# Redesigning a nanobody against Prochlorococcus ferredoxin

Target, ferredoxin from Prochlorococcus: MSEYNIKVELEKKTYVFLCPEDQDIISAAKANGIDLPSSCCSGVCTSCASMVIDGSVEQEDAMGLNDDLKEKGFALLCVAYPKSDLHIIIGDEVEDNLYNNQFGKYQI

Starting nanobody: QWQLVESGGGLVQAGGSLRLSCTASGFTFSTATMGWYRQTAGNEREWVAFILDDGLALYADSVKGRFTISRDNAKNTVYLQMNSLKPEDTAVYYCATTRLDRGILVFYWGQGTPVTVSS

The site spans the target's strand at Met51 to Asp54, the loop after it, and helices around Glu71 and Asn97. The binder's framework covers target Ile53, and its three binding loops fan outward: CDR1 meets Lys72, CDR2 reaches from Met51 to Asn97, and CDR3 lies across Val57 and Glu71. Numbering is sequential along each chain, with no antibody scheme. All structures and outcomes here are computed predictions, untested by experiment.

## Design 1

The predicted effect of changing binder Leu100 to Glu is a reduction in binding relative to the starting design. This CDR3 leucine rests against target Asp67, Lys70 and Glu71. Glutamate puts a negative charge beside Asp67, which probably repels it. The backbone hydrogen bond to Glu71 disappears, as does binder Leu105's contact there.

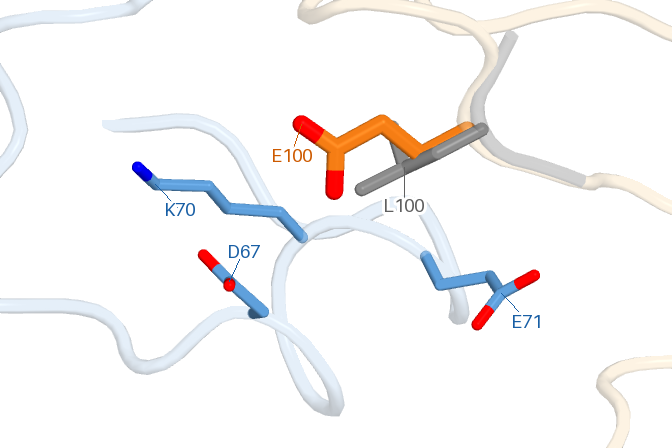
Leu100 to Glu, with the old side chain gray, the new one orange, and target Asp67, Lys70 and Glu71 blue. Here and below, any dashes link polar atoms that lie close in one sampled model; the text follows the consensus of the predictions, so the two can differ.

## Design 2

Compared with the running best, the binder carrying Leu56 to Ser and Thr98 to Val shows a loss of predicted affinity. In CDR2, serine gives up packing against target Glu93 and Asn97. In CDR3, valine lacks threonine's hydroxyl and loses the hydrogen bond to the backbone of target Glu71. Other contacts shift too, and either change could be responsible.

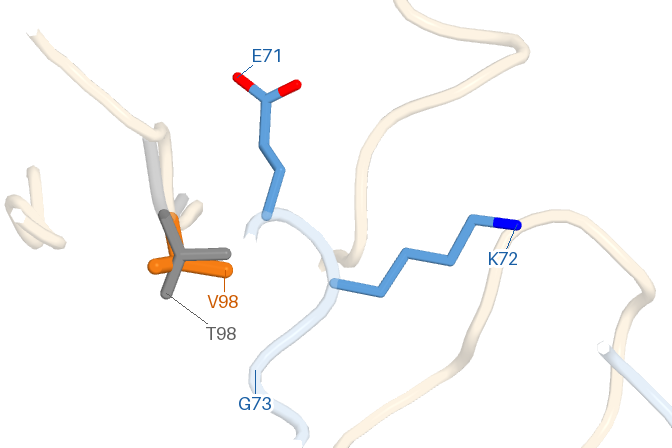
Thr98 to Val beside target Glu71, Lys72 and Gly73.

## Design 3

Changing Thr33 to Glu and Leu56 to Gln renders the binder far less potent in the prediction. Thr33, in CDR1, normally touches target Lys72 and hydrogen-bonds to its backbone. Glutamate may be too long for that spot despite its complementary charge, but no reliable complex emerges, and position 56 may also contribute.

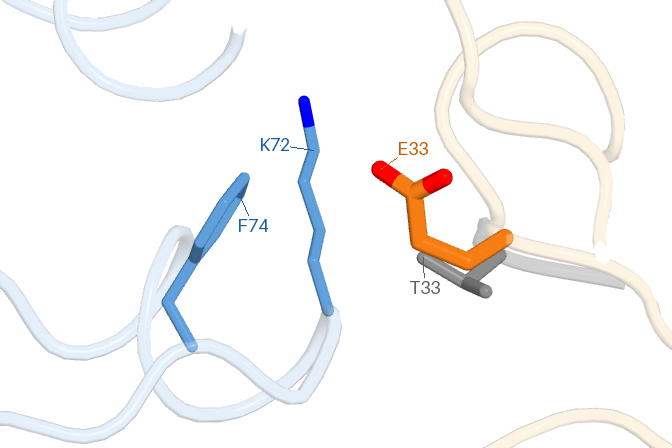
Thr33 to Glu near target Lys72 and Phe74.

## Design 4

Judged against the running best, the effect of binder Leu100 to Arg is a large reduction in predicted binding. A positive charge might seem suited to target Asp67 and Glu71, but Lys70 is also close, and the long side chain may not fit. The binder's placement is too uncertain to confirm this.

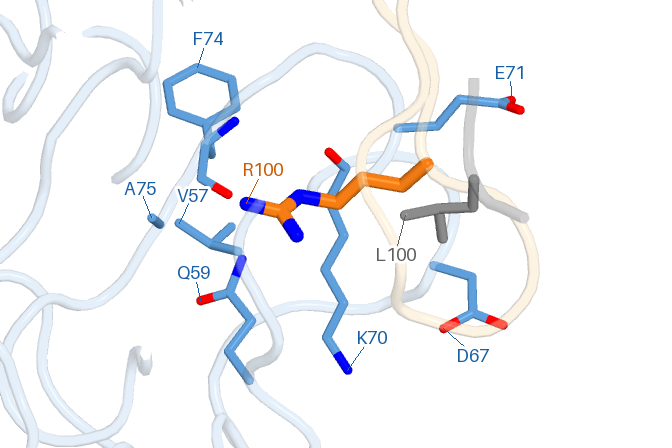
Leu100 to Arg, overlaid on the earlier design's pose, near target Asp67, Lys70 and Glu71.

## Design 5

The binder carrying Arg99 to Gln shows essentially no change in computed affinity. Arginine forms a salt bridge from CDR3 to target Glu71, which glutamine only grazes, so the bridge seems to add little. The running best keeps Arg99.

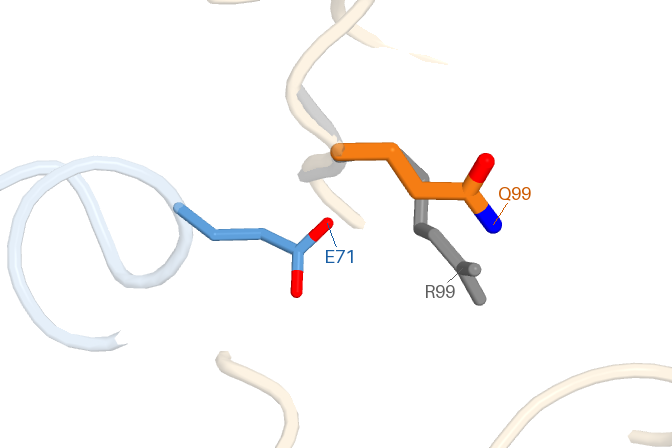
Arg99 to Gln beside target Glu71.

## Design 6

Together, Leu56 to Asn and Leu105 to Gln are predicted to make the binder less potent. Leu105, in CDR3, nestles among target Val52, Val57, Glu71 and Gly73. Glutamine keeps the backbone hydrogen bond to Ser56 but loses that packing and the backbone bond to Val57. Binder Asn56 also loses its packing, so both polar replacements may cost something.

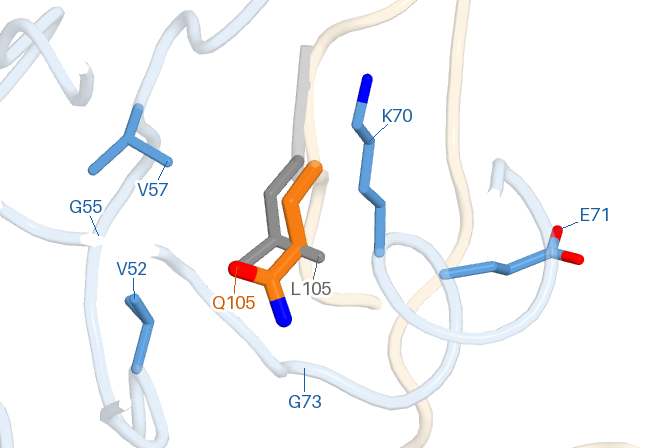
Leu105 to Gln among target Val52, Val57, Glu71 and Gly73.

## Design 7

The modelled effect of binder Leu56 to Asn with Phe107 to Asn is a steep drop in binding. Phe107, in CDR3, lies along target Val52 to Gly55, a stretch that a small amide probably cannot cover. The variant has no dependable bound structure, and the two changes cannot be separated.

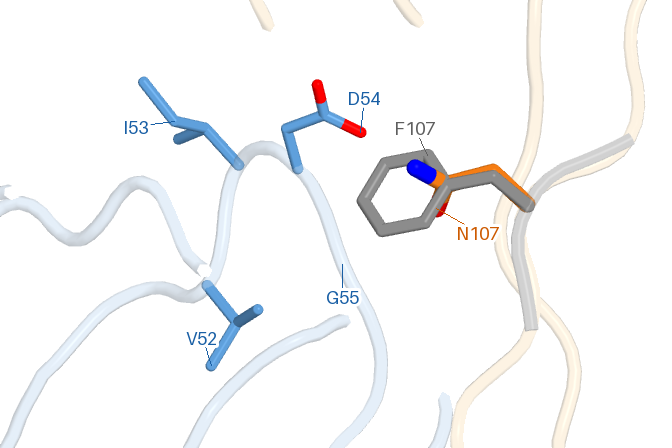
Phe107 to Asn along target Val52, Ile53, Asp54 and Gly55.

## Design 8

With Leu52 to Ile and Ile104 to Leu, the binder shows about the same predicted affinity as the running best. Ile52 retains contact with target Phe74 but leaves Met51, while Leu104 still only skims the target loop at Ser56 to Glu58. Some neighbouring CDR3 contacts lapse without evident cost. Neither change is kept.

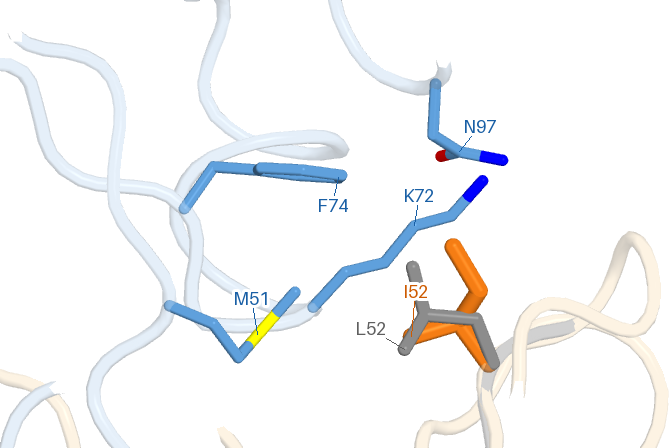
Leu52 to Ile near target Met51, Lys72, Phe74 and Asn97.

## Design 9

Leu100 to Tyr leaves the binder less potent, as modelled. Tyrosine preserves the packing against target Asp67, Lys70 and Glu71 and the backbone hydrogen bond to Glu71, so the contacts do not explain the loss. The starting design remains the running best.

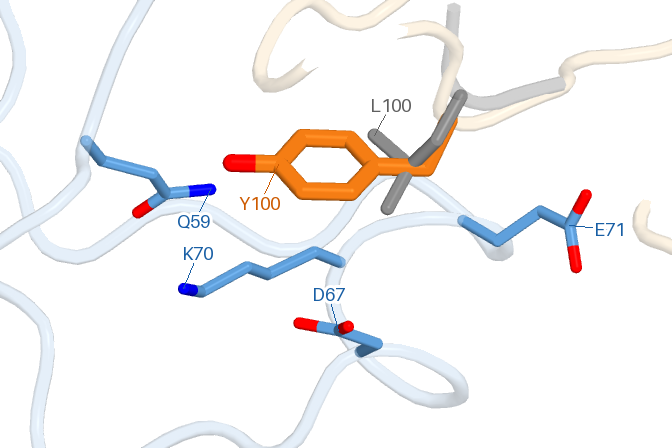
Leu100 to Tyr near target Gln59, Asp67, Lys70 and Glu71.

## Design 10

The effect of binder Leu56 to Phe with Ile104 to Val is an improvement in predicted binding. The broader ring adds target Val94 to its contacts with Glu93 and Asn97, and valine settles against target Glu58 and Lys83, where isoleucine makes little contact. Binder Asp53 and Asp54 gain hydrogen bonds to target Gln102, and Asp53 forms a salt bridge with target Lys105. Closer fit at either changed position could explain the gain. Both changes enter the running best.

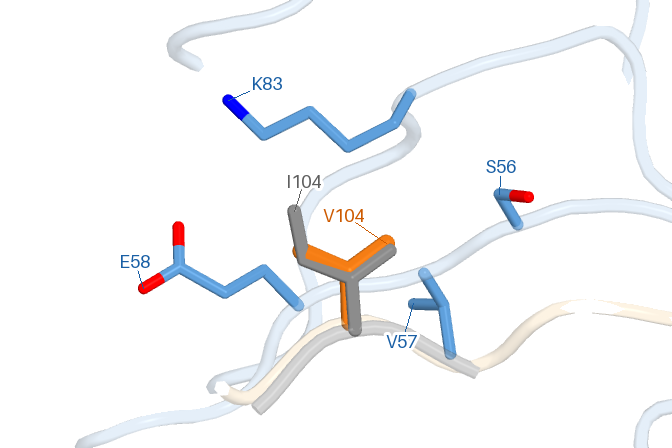
Ile104 to Val beside target Ser56, Val57, Glu58 and Lys83.

## Design 11

Against the new running best, the binder carrying Leu58 to Tyr loses predicted affinity. This CDR2 residue keeps its packing with target Met51, Ile89 and Glu93, adding Val94 and a hydrogen bond to Asn97. However, binder Leu52 leaves target Phe74, and binder Asp53 and Asp54 lose their respective bonds to target Gln102 and Asn97. The larger ring appears to gain contacts at its neighbours' expense.

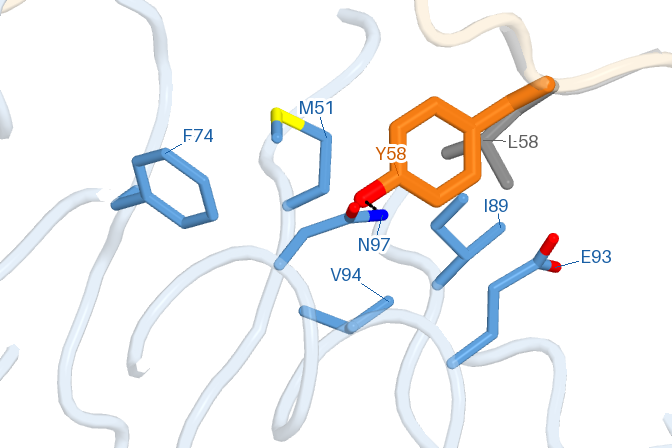
Leu58 to Tyr among target Met51, Ile89, Glu93, Val94 and Asn97.

## Design 12

Gly103 to Arg and Leu105 to Glu are predicted to render the binder much less potent. Gly103 only brushes target Val57 to Gln59, whereas Leu105 sits against nonpolar Val52 and Val57. Burying a charge there is probably costly, and replacing glycine may strain CDR3, but without a trustworthy complex both ideas remain conjecture.

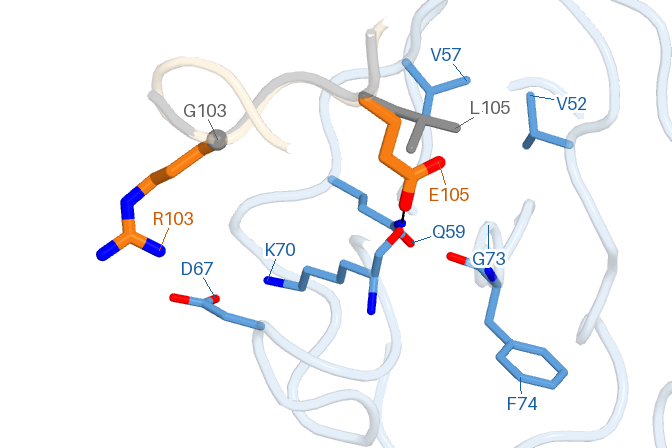
Leu105 to Glu and Gly103 to Arg near target Val52, Val57, Gln59 and Asp67.

## Design 13

The computed effect of binder Val104 to Tyr with Leu105 to Val is weaker binding. Tyrosine maintains contact with target Glu58 and Lys83, but Val105 retains only the backbone hydrogen bond to target Ser56. Valine is plausibly too short to fill leucine's place, although the paired change prevents firm attribution.

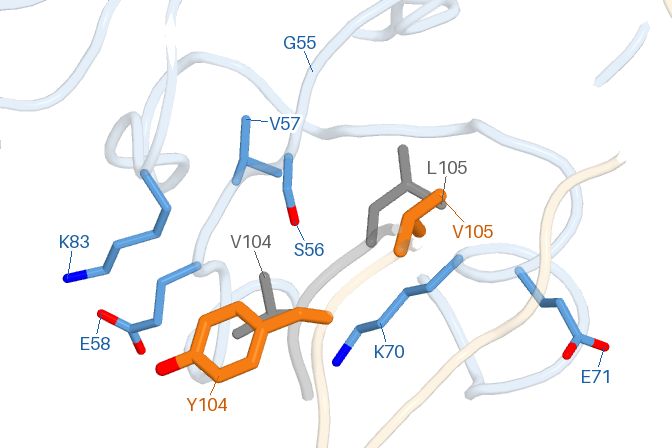
Leu105 to Val and Val104 to Tyr near target Ser56, Val57, Glu58 and Lys83.

## Design 14

The binder carrying Thr98 to Ser and Leu100 to Arg shows a large loss of expected affinity. Both original residues hydrogen-bond to target Glu71, and the variant cannot be placed with confidence. Arg100 alone produces a large loss in design 4, so it is the likelier cause, leaving serine's effect unknown.

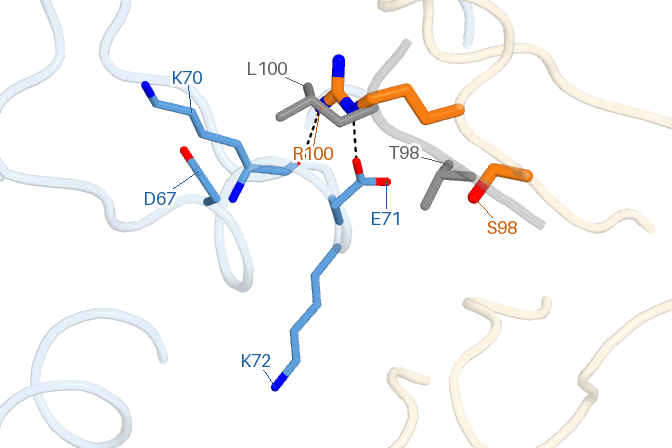
Leu100 to Arg and Thr98 to Ser beside target Asp67, Lys70, Glu71 and Lys72.

## Design 15

Leu100 to Thr lowers the binder's predicted potency. Threonine keeps the backbone hydrogen bond and touches target Lys70 and Glu71, but no longer reaches Asp67. Binder Val104 and Leu105 also lose contact with target Glu58 and Glu71, respectively, suggesting that leucine's shape helps seat the surrounding loop.

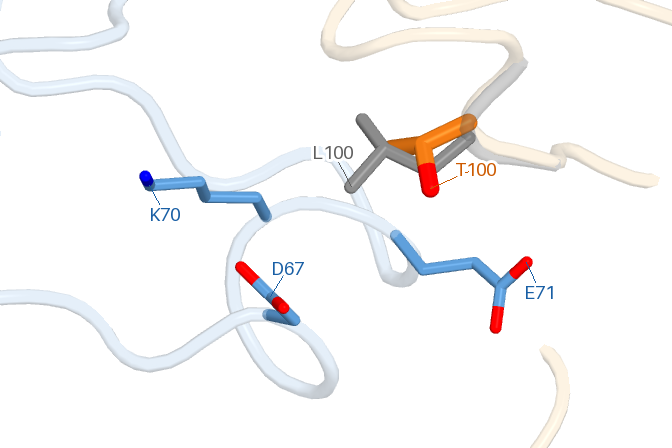
Leu100 to Thr beside target Asp67, Lys70 and Glu71.

## Design 16

Judged against the running best, binder Thr33 to Ser brings an improvement in modelled binding. Both residues touch target Lys72 and hydrogen-bond to its backbone. Elsewhere, binder Trp47 gains contact with target His87, and binder Leu58 with target Val94. Dropping a methyl group while keeping the hydroxyl may let the surfaces settle closer. Ser33 joins the running best.

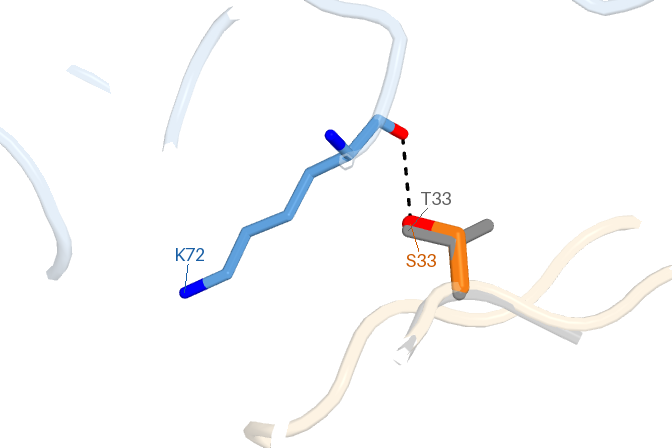
Thr33 to Ser beside target Lys72.

## Design 17

Compared with the running best, the binder carrying Asp54 to Gly and Phe56 to Leu shows lower predicted affinity. Glycine forfeits the hydrogen bonds to target Asn97 and Gln102, and leucine loses contact with target Val94. Binder Asp53 and Leu58 also let go of Gln102 and Val94, respectively. Either change may matter, and neither is kept.

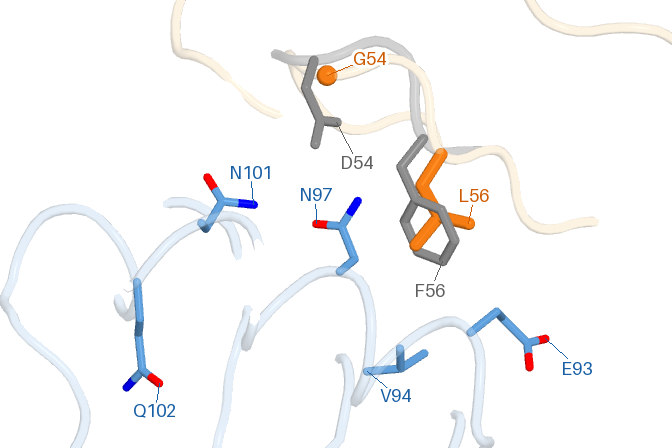
Phe56 to Leu and Asp54 to Gly near target Glu93, Val94, Asn97 and Gln102.

## What the target wants from a binder

Design 16 is the overall best, combining Thr33 to Ser, Leu56 to Phe and Ile104 to Val. It is predicted to bind far better than the starting nanobody, with a confidently modelled interface.

Final sequence: QWQLVESGGGLVQAGGSLRLSCTASGFTFSTASMGWYRQTAGNEREWVAFILDDGFALYADSVKGRFTISRDNAKNTVYLQMNSLKPEDTAVYYCATTRLDRGVLVFYWGQGTPVTVSS

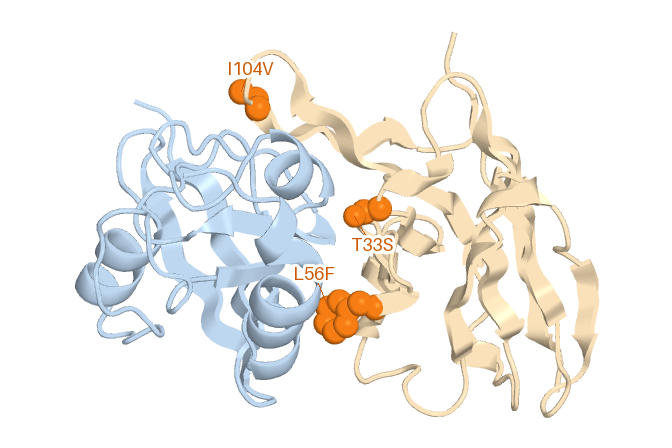
The whole final complex, with the target pale blue, the binder pale orange and the side chains that differ from the start as orange spheres.

In CDR3, the predictions favor nonpolar side chains of the right shape. Binder Leu100 outperforms Glu, Arg, Tyr and Thr, even though the target residues it touches are charged. Paired changes suggest keeping leucine at 105 against target Val52 and Val57, phenylalanine at 107 along the strand, and compact valine at 104. The salt bridge from binder Arg99 appears dispensable.

In CDR1, they favor a small hydroxyl side chain, Ser33, at the backbone of target Lys72. Binder Thr98 makes a similar backbone bond at target Glu71, though it is never varied alone. In CDR2, the preferred combination places aromatic Phe56 against target Val94, keeps leucine rather than tyrosine at 58, and uses Asp53 and Asp54 to engage the target's lysines and amides. Framework Tyr37 and Trp47, with Phe50, cover target Ile53 and remain untested.

The predictions argue against charge at binder position 100 and, less directly, against polar or shortened replacements at 56, 105 and 107. They also caution against bulk that gains a contact while disturbing those around it.